# Fitting an antibody to the charged face of a ferredoxin domain

How can one antibody surface complement a site that mixes glutamates, arginines, exposed backbone and small hydrophobic patches? That is the problem posed by this 4Fe-4S ferredoxin-type domain-containing protein. Nothing here has been measured: the structures and all effects on binding come from computation.

Target sequence: MMTIPVVEQKLCTGCGECVEVCEANAIRIVGEKARIDYNRCYNSNGSNCRACVDVCPRGAIRLVD

Starting antibody Fv: VH: EVQLVESGGALVQPGRSLRLSCAASGFTFSSHPMHWVRQAPGKGLEWVSGISGSGRKTGYADSVKGRFTISRDNAKNSLYLQVNSLRAEDTALYYCVKEGPGSPGNGGGFGTLYYWGQGTLVTVSS VL: DIVMTQFPLSLPVTPGEPASISCRSSQSVVFGGEDTLLDWYLQKPGQSPQLLIYLVSKRASGVPDRFSGSGSGTDFTLKISRVEAEDVGVYYCMQHYDPATFGQGTRLEIK

Predicted structure:
Amino acid sequence: MMTIPVVEQKLCTGCGECVEVCEANAIRIVGEKARIDYNRCYNSNGSNCRACVDVCPRGAIRLVD
Amino acid sequence: EVQLVESGGALVQPGRSLRLSCAASGFTFSSHPMHWVRQAPGKGLEWVSGISGSGRKTGYADSVKGRFTISRDNAKNSLYLQVNSLRAEDTALYYCVKEGPGSPGNGGGFGTLYYWGQGTLVTVSS
Amino acid sequence: DIVMTQFPLSLPVTPGEPASISCRSSQSVVFGGEDTLLDWYLQKPGQSPQLLIYLVSKRASGVPDRFSGSGSGTDFTLKISRVEAEDVGVYYCMQHYDPATFGQGTRLEIK
């Protein structure tokens, strides 16, 4: 069972910290909110990356099964 | 008001180097990815390089990899492009470009190219 | 690299008439299954490029509503409902799903 990052849109301010830390280039800011491309995200292939979760100053990104 | 002013373009011989600069004002420079886009005389647009707000991520077009280096000095609100081993094909007007406020990318070639400077001309000729 | 192909390359138009410019990408430019990373730029004679349309159909600030964008997947269209003299210039599509690439440009001229 893989664990993927999910953005809680209500909490996201569009600050872009997650965009900069994502080595997979899987995150963009669209409409002032973070969006994740799961085709690019390393966790979609079973990795355990937490970079975007850890950097978010609002706690807006969480790992979900 | 966003202002981007490029400088450093010149007429040079093949194999020489130049350092292009872009002075930025009217926004929090360190929060925004920046890009260089070039246009050969009478030709279309070509993205050259991009850099993240912190400078930690960079990207390059294949045509310039290994020869060009993008950098920024956030204390001076300045973007740079070191252009080495210049070829005739590098002759172009070089634009400094800021991404838009509502759709930032990571600077590696991703993002909407919202604000453009006037360009600085590099001519490479024997 | 994703190749962007524009058609036509030259577009003579009578003032007051509509114009349509096509752009095709060599692969999908849809990010996350939702956002299509396709923008349009205009370069007026002697000027730097300016953003017209972003994310396929959203007009940039100050762009008149006679400009509209549409499309999906790999096929995109910029339309001008009634061409004015100030619309003369070269129009470029650009994708930024991967490192940015532009179409070859479409030169719009008044005939």
């Amino acid at each position: 069972m893989m664990t993927i990052p999910v953005v809680e849109q209500k909490l996201c301010t569009g600050c872009g910290e997650c965009v900069e830390v994502c080595e997979a280039n899987a995150i963009r800011i669209v409409g002032e909110k973070a969006r994740i491309d799961y085709n690019r995200c390393y966790n979609s292939n079973g990795s355990n990356c937490r970079a975007c979760v850890d950097v978010c100053p609002r706690g807006a990104i969480r790992l979900v099964d | 008001e966003v202002q981007l002013v490029e400088s450093g373009g010149a007429l040079v011989q093949p194999g020489r180097s130049l350092r292009l600069s872009c002075a930025a004002s009217g926004f929090t420079f360190s929060s925004h990815p920046m890009h260089w886009v070039r246009q050969a005389p009478g030709k279309g647009l070509e993205w050259v390089s991009g850099i993240s707000g912190s400078g930690r991520k960079t990207g390059y077009a294949d045509s310039v990899k290994g020869r060009f280096t993008i950098s920024r000095d956030n204390a001076k609100n300045s973007l740079y492009l070191q252009v080495n081993s210049l070829r005739a094909e590098d002759t172009a007007l070089y634009y400094c470009v800021k991404e838009g406020p509502g759709s930032p990318g990571n600077g590696g070639g991703f993002g909407t190219l919202y604000y453009w400077g006037q360009g600085t001309l590099v001519t490479v000729s024997s | 690299d994703i190749v962007m192909t524009q058609f036509p390359l030259s577009l003579p138009v009578t003032p007051g008439e509509p114009a349509s410019i096509s752009c095709r990408s060599s692969q999908s430019v849809v990010f996350g299954g939702e956002d299509t990373l396709l923008d349009w730029y205009l370069q007026k004679p002697g000027q730097s490029p300016q953003l017209l349309i972003y994310l396929v159909s959203k007009r940039a600030s100050g762009v008149p509503d006679r400009f509209s964008g549409s499309g999906s997947g790999t096929d995109f269209t910029l339309k001008i409902s009634r061409v004015e003299a100030e619309d003369v210039g070269v129009y470029y599509c650009m994708q930024h799903y991967d490192p940015a690439t532009f179409g070859q440009g479409t030169r719009l001229e008044i005939k």

Numbering runs sequentially along each chain rather than following an antibody scheme. Each variant is built on, and compared with, the template, meaning the best design so far.

## 1. Light-chain p.Gly33Asp/p.Glu34Val

In CDR-L1, Gly33 has no stable contact, while Glu34 forms a salt bridge with target Arg35. What happens when the acid moves one position along?

The pair is predicted to be tolerated, without gain, so the template stays. Asp33 finds no lasting partner, Val34 only grazes Arg35, and light-chain Asp35 also loses its bridge to that arginine. Light-chain Leu37 now packs against target Arg28, which may compensate.

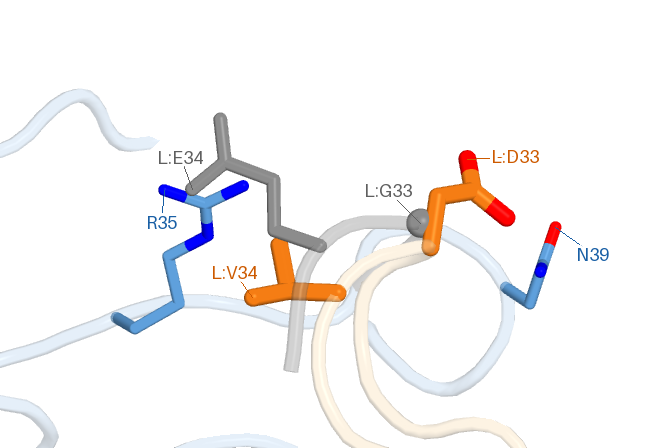
Light-chain p.Gly33Asp/p.Glu34Val near target Arg35 and Asn39, with old side chains gray, new ones orange and target residues blue. Throughout, dashed lines are the polar contacts of just the one model drawn; the text follows the consensus of the predictions, so the two can differ.

## 2. Heavy-chain p.Pro104Tyr with light-chain p.Gly32Asn/p.Glu34Trp

Pro104 in CDR-H3 rests on target Ile29, the Gly32 backbone hydrogen-bonds to target Asp37, and Glu34 pairs with Arg35. How do larger, neutral residues fare?

Predicted affinity falls. Tyr104 packs on Ile29 and adds a backbone hydrogen bond, Asn32 bonds to the target Ile36 backbone, and Trp34 scarcely reaches Arg35. These contacts do not clearly explain the decline.

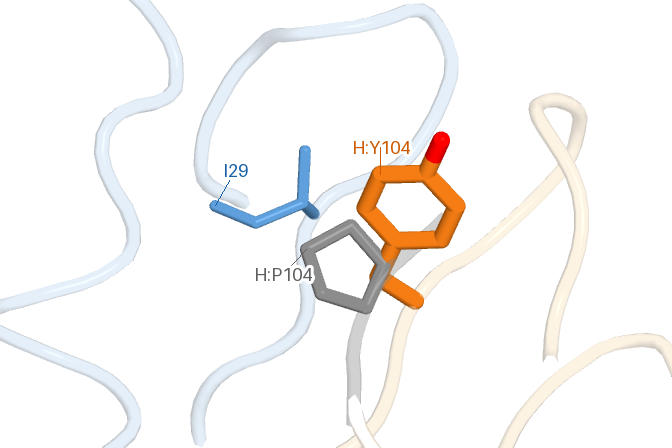
Heavy-chain p.Pro104Tyr beside target Ile29.

## 3. Heavy-chain p.Ser52Thr with light-chain p.Phe31Met

Ser52 in CDR-H2 hydrogen-bonds to Glu20 on the target helix. Phe31 lies across target strand residues Ala26, Ile27, Arg28, Arg35 and Asp37. Can threonine and methionine stand in?

They are predicted to diminish binding. Thr52 keeps its bond, but Met31 leaves Ala26 and Ile27, and CDR-H3 lets go of target Asn25. A flexible chain probably covers these strands less well than a flat ring.

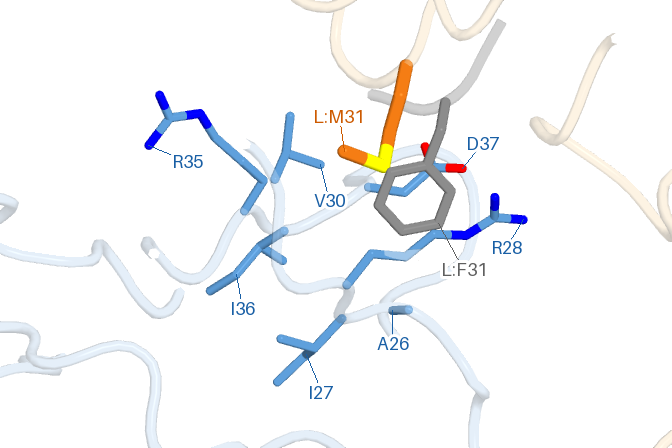
Light-chain p.Phe31Met with target Ala26, Ile27, Arg28, Arg35 and Asp37.

## 4. Heavy-chain p.Ser54Tyr/p.Ser103Ile

Ser54 hydrogen-bonds to target Glu20, and Ser103 to the target Ile29 backbone. What does replacing both with bulkier residues do?

The variant is predicted to be damaging. Tyr54 packs on Glu20 and bonds through its backbone, while Ile103 hardly meets Ile29. Heavy-chain Pro104 and Asn106 lose their contacts too, suggesting that CDR-H3 sits less snugly.

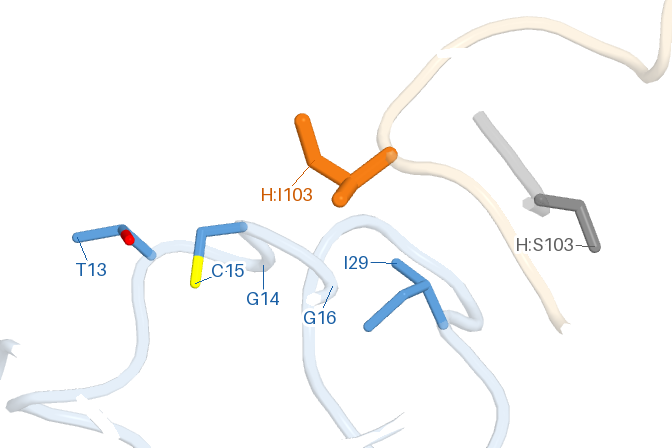
Heavy-chain p.Ser103Ile near target Gly14, Cys15 and Ile29, with the old binder laid onto the new pose.

## 5. Heavy-chain p.Gly55Arg/p.Lys57Arg/p.Asn106Thr

Gly55 brushes target Glu20, Lys57 hydrogen-bonds to the target Cys22 backbone and Asn25, and Asn106 also bonds to Asn25. How does this region respond to two arginines and a threonine?

Predicted affinity falls steeply. No reliable binding arrangement emerges, so the loss cannot be traced to a particular change.

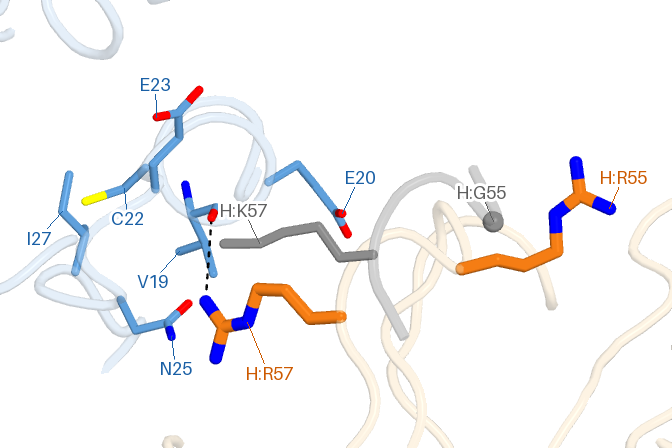
Heavy-chain p.Gly55Arg/p.Lys57Arg near target Glu20, Cys22 and Asn25.

## 6. Heavy-chain p.Gly55Tyr with light-chain p.Phe31Ile

Gly55 sits at the edge of target Glu20, and Phe31 spans the target strands. What follows when one gains a ring and the other loses it?

The combination is predicted to diminish binding. Tyr55 makes no lasting contact, and Ile31 retains only Arg28 and Asp37. The antibody shifts, losing CDR-H3 contacts with Ile29 and Asn25. Reduced strand coverage is a plausible contributor.

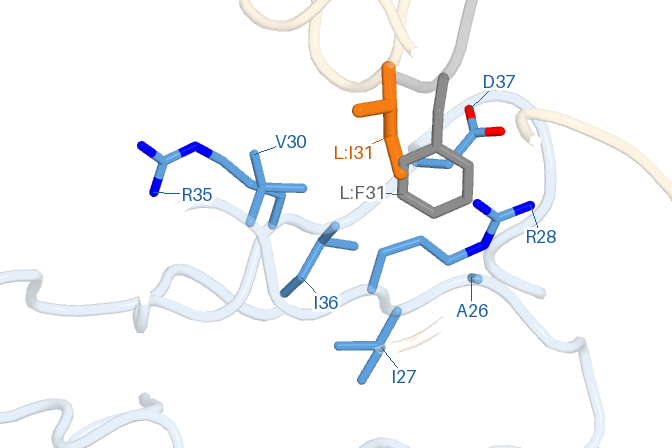
Light-chain p.Phe31Ile with target Ala26, Ile27, Arg28, Arg35 and Asp37.

## 7. Heavy-chain p.Lys57Asn

Lys57 reaches the target Cys22 backbone and Asn25. Can a shorter, neutral hydrogen-bond donor do the job?

This single change is predicted to be severely damaging, and the complex can no longer be modelled with confidence. The position probably needs length, positive charge or both to engage the loop after the acidic helix.

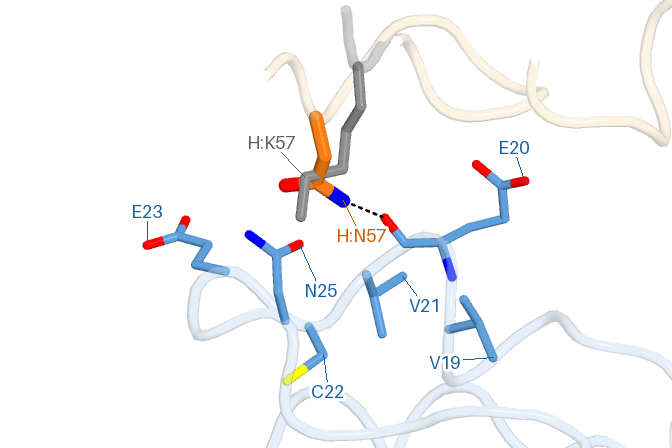
Heavy-chain p.Lys57Asn near target Glu20, Cys22, Glu23 and Asn25.

## 8. Light-chain p.Tyr97Ser/p.Asp98Asn

In CDR-L3, Tyr97 packs against target Arg40 and makes a backbone hydrogen bond to it, while Asp98 supplies a salt bridge. How do small, neutral residues compare?

Predicted affinity falls. Ser97 keeps only the backbone bond, and Asn98 merely skims Arg28 and Arg40. Arg40 seems to prefer a ring, a countercharge or both.

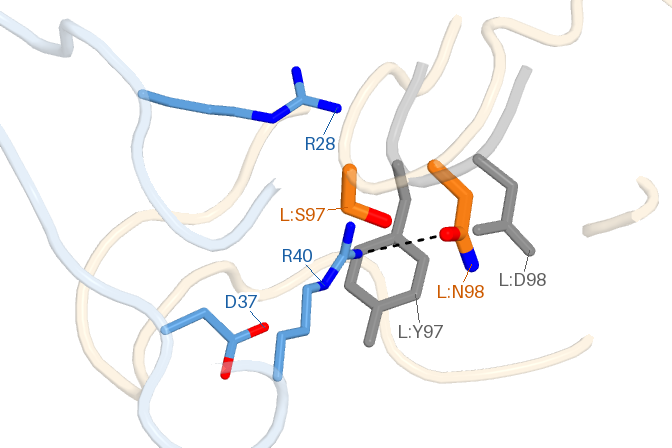
Light-chain p.Tyr97Ser/p.Asp98Asn with target Arg28, Asp37 and Arg40.

## 9. Heavy-chain p.Asn106Tyr with light-chain p.Phe31Tyr/p.Gly32Asn

Asn106 bonds to target Asn25, Phe31 covers the target strands, and Gly32 bonds to target Asp37. What is the effect of enlarging all three?

It is predicted to diminish binding greatly. Crowding is possible, but with no dependable model of the complex, the cause stays unresolved.

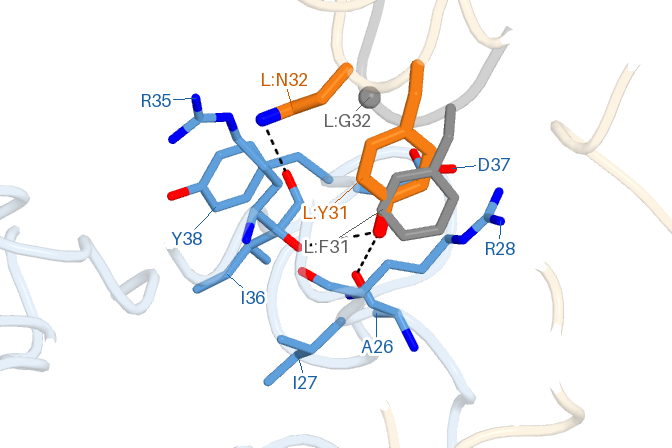
Light-chain p.Phe31Tyr/p.Gly32Asn near target Ile27, Arg28, Ile36 and Asp37.

## 10. Light-chain p.Phe31Lys/p.Asp98Asn

Phe31 touches target Asp37 as well as Arg28 and Arg35, and Asp98 pairs with target Arg40. What does a more positive light chain bring?

Predicted affinity drops sharply, and the antibody's placement becomes uncertain. Adding a cation and removing an acid may be costly among these arginines, as may losing the ring.

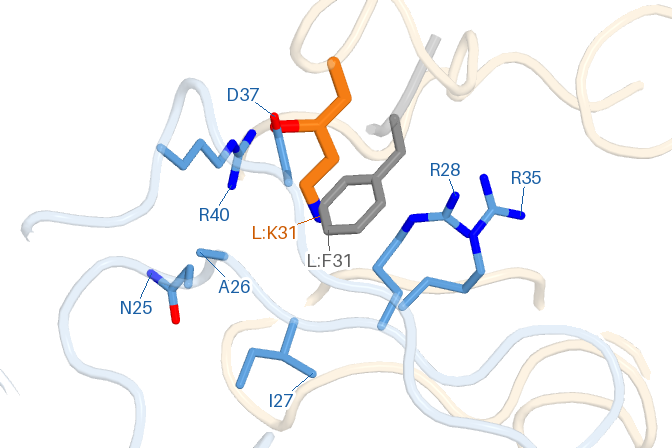
Light-chain p.Phe31Lys near target Arg28, Arg35, Asp37 and Arg40.

## 11. Light-chain p.Leu37Met

Leu37 in CDR-L1 makes only glancing contact with target Arg28. Does an unbranched side chain make a difference?

The change is predicted to be advantageous, and this variant becomes the template. Met37 packs against Arg28, probably because its longer, flexible chain can settle alongside the arginine.

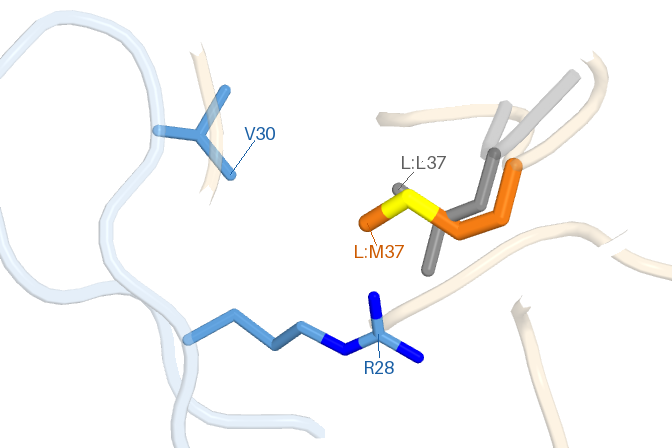
Light-chain p.Leu37Met with target Arg28 and Val30.

## 12. Heavy-chain p.Phe110Tyr with light-chain p.Phe31Tyr/p.Tyr97Leu

In this template, Phe110 packs on target Asn25, Phe31 on the target strands, and Tyr97 on target Arg40. How do two added hydroxyls and one removed ring balance out?

Together they are predicted to be damaging. Tyr110 moves to Arg28, and Tyr31 hydrogen-bonds to the strand backbone, but Leu97 barely reaches Arg40. Heavy-chain Asn106 and light-chain Gly32 also lose their hydrogen bonds. The new bonds apparently fail to offset these losses.

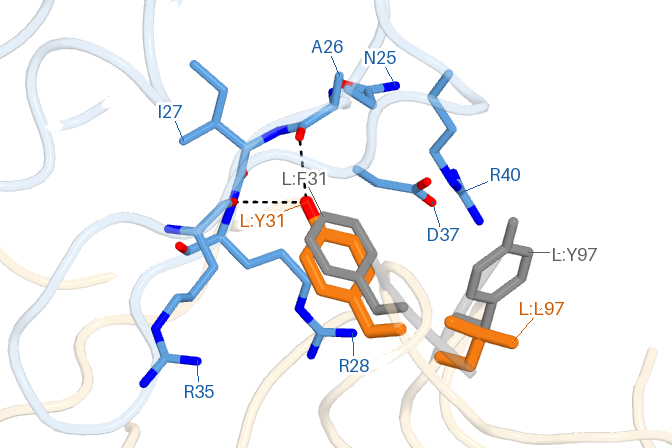
Light-chain p.Phe31Tyr/p.Tyr97Leu with target Ala26, Ile27, Arg28, Arg35 and Arg40.

## 13. Light-chain p.Phe31Leu/p.Asp35Gly

Phe31 lies on the target strands, while Asp35 packs on target Val30 and pairs with target Arg35. What happens when both shrink?

Predicted affinity falls a long way, leaving no trustworthy model of the interface. Lost packing, lost charge and a more flexible CDR-L1 could each contribute.

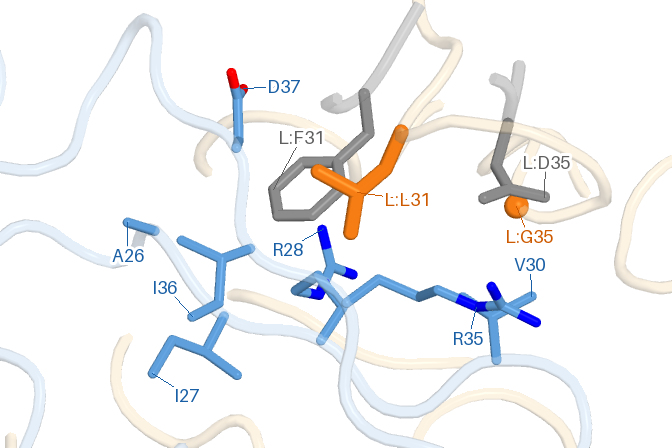
Light-chain p.Phe31Leu/p.Asp35Gly near target Arg28, Val30, Arg35 and Asp37.

## 14. Heavy-chain p.Gly53Lys/p.Pro104Arg with light-chain p.Gly32Ala

Gly53 grazes target Glu20, Pro104 rests on target Ile29, and Gly32 bonds to target Asp37. What do two long cations and a methyl group do?

They are predicted to boost binding, giving a new template. Lys53 forms a salt bridge with target Glu17 and bonds to the Cys15 backbone. Arg104 keeps the Ile29 packing and bonds to the Gly14 and Ile29 backbones. Ala32 packs on Asp37. Although heavy-chain Ser54 and light-chain His96 each give up a hydrogen bond, the added reach toward acids and backbone likely outweighs that.

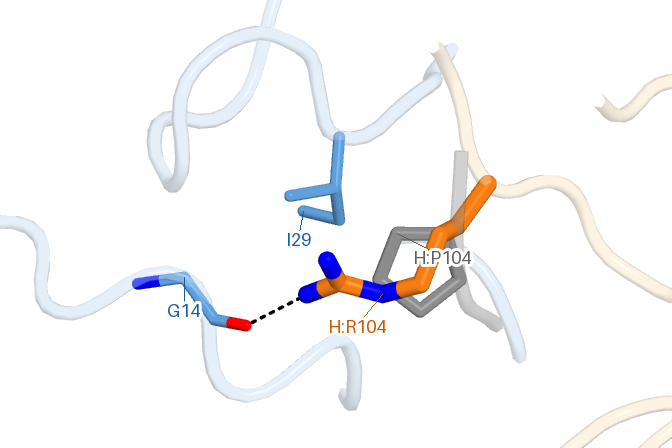
Heavy-chain p.Pro104Arg with target Gly14 and Ile29.

## 15. Heavy-chain p.Lys57Arg/p.Gly108Leu

Lys57 now bonds just to the target Cys22 backbone, and Gly108 in CDR-H3 has no regular partner. How do arginine and leucine compare?

Predicted affinity rises, and both changes enter the template. Arg57 bonds to Asn25 and the Glu20 and Cys22 backbones, Leu108 brushes Asn25, and light-chain His96 regains its bond to Arg28. Arginine's branched tip is the likelier contributor, which suggests that variant 5 suffered from its other changes or their combination.

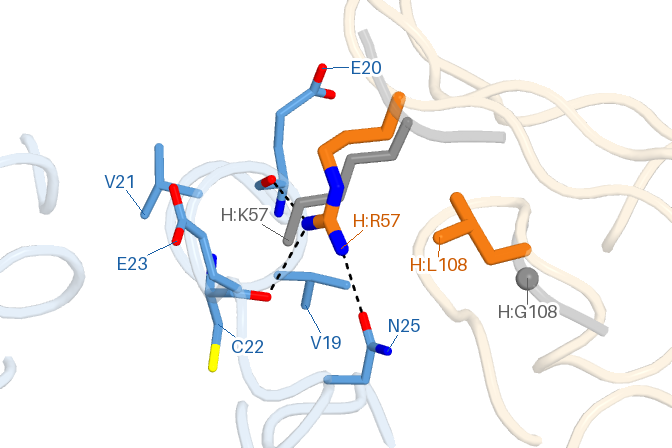
Heavy-chain p.Lys57Arg/p.Gly108Leu with target Glu20, Cys22 and Asn25.

## 16. Heavy-chain p.Lys53Gly/p.Phe110Gln with light-chain p.Glu34Val

Lys53 engages target Cys15 and Glu17, Phe110 packs on target Asn25 and Arg28, and Glu34 pairs with target Arg35. What comes of exchanging all three?

The set is predicted to diminish binding. Gly53 and Val34 lose their salt bridges, while Gln110 packs on Arg28 and makes a backbone bond to it. Since variant 1 tolerates Val34, losing Lys53 is a likely cause, though it is not isolated.

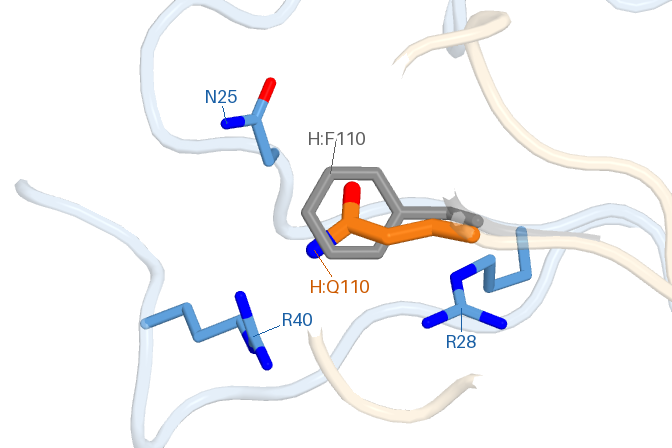
Heavy-chain p.Phe110Gln with target Asn25, Arg28 and Arg40.

## 17. Heavy-chain p.Ser103Val/p.Phe110Gln

Ser103 now hydrogen-bonds to target Arg28, and Phe110 packs on Arg28 and Asn25. What if one turns nonpolar and the other polar?

The pair is predicted to be tolerated, with no clear gain, and the template stays. Val103 packs on target Arg28 and Val30 and Gln110 on Arg28, perhaps offsetting the bonds lost by position 103 and light-chain His96. This further points to Lys53 in variant 16.

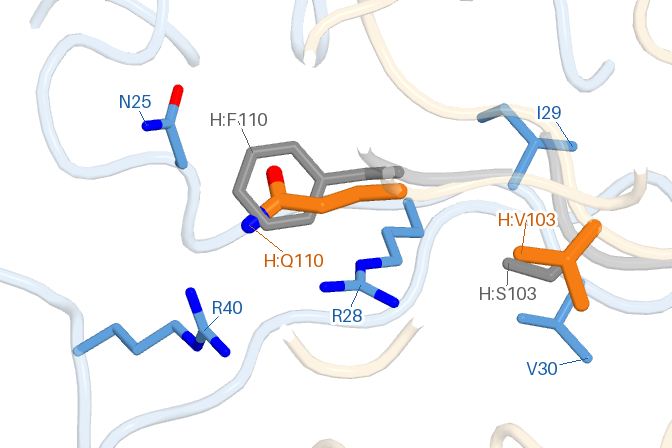
Heavy-chain p.Ser103Val/p.Phe110Gln with target Asn25, Arg28 and Val30.

## What this target asks of a binder

The best design is variant 15, carrying heavy-chain p.Gly53Lys/p.Lys57Arg/p.Pro104Arg/p.Gly108Leu and light-chain p.Gly32Ala/p.Leu37Met. It is predicted to bind far better than the starting antibody, with a confidently modelled interface.

Final sequence: VH: EVQLVESGGALVQPGRSLRLSCAASGFTFSSHPMHWVRQAPGKGLEWVSGISKSGRRTGYADSVKGRFTISRDNAKNSLYLQVNSLRAEDTALYYCVKEGPGSRGNGLGFGTLYYWGQGTLVTVSS VL: DIVMTQFPLSLPVTPGEPASISCRSSQSVVFAGEDTMLDWYLQKPGQSPQLLIYLVSKRASGVPDRFSGSGSGTDFTLKISRVEAEDVGVYYCMQHYDPATFGQGTRLEIK

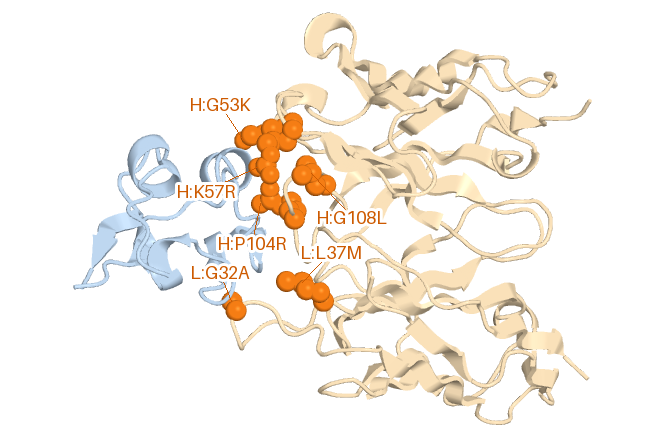
The whole final complex, with the target pale blue, the binder pale orange and side chains that differ from the start as orange spheres.

On the heavy chain, the predictions favor long cations facing the target's acids and exposed backbone: Lys53 at Glu17, Arg56 at Glu20, Arg57 at Cys22 and Asn25, and Arg104 at Gly14, Ile29 and, in the final model, Glu32. Small polar residues complete this side, with Ser52 and Ser54 bonding to target Glu20 and Asn106 to target Asn25.

On the light chain, they favor packing and acids around the target's arginines: Phe31 across the strands, Met37 against Arg28, Asp35 at Arg35, and Tyr97 and Asp98 at Arg40. Light-chain Glu34 and heavy-chain Ser103 and Phe110 appear more negotiable.

The predictions argue most directly against a short, neutral residue at heavy-chain 57. They also disfavor replacing light-chain Phe31, stripping the ring and acid from light-chain 97 and 98, and enlarging heavy-chain Gly55, although those changes appear only in combinations.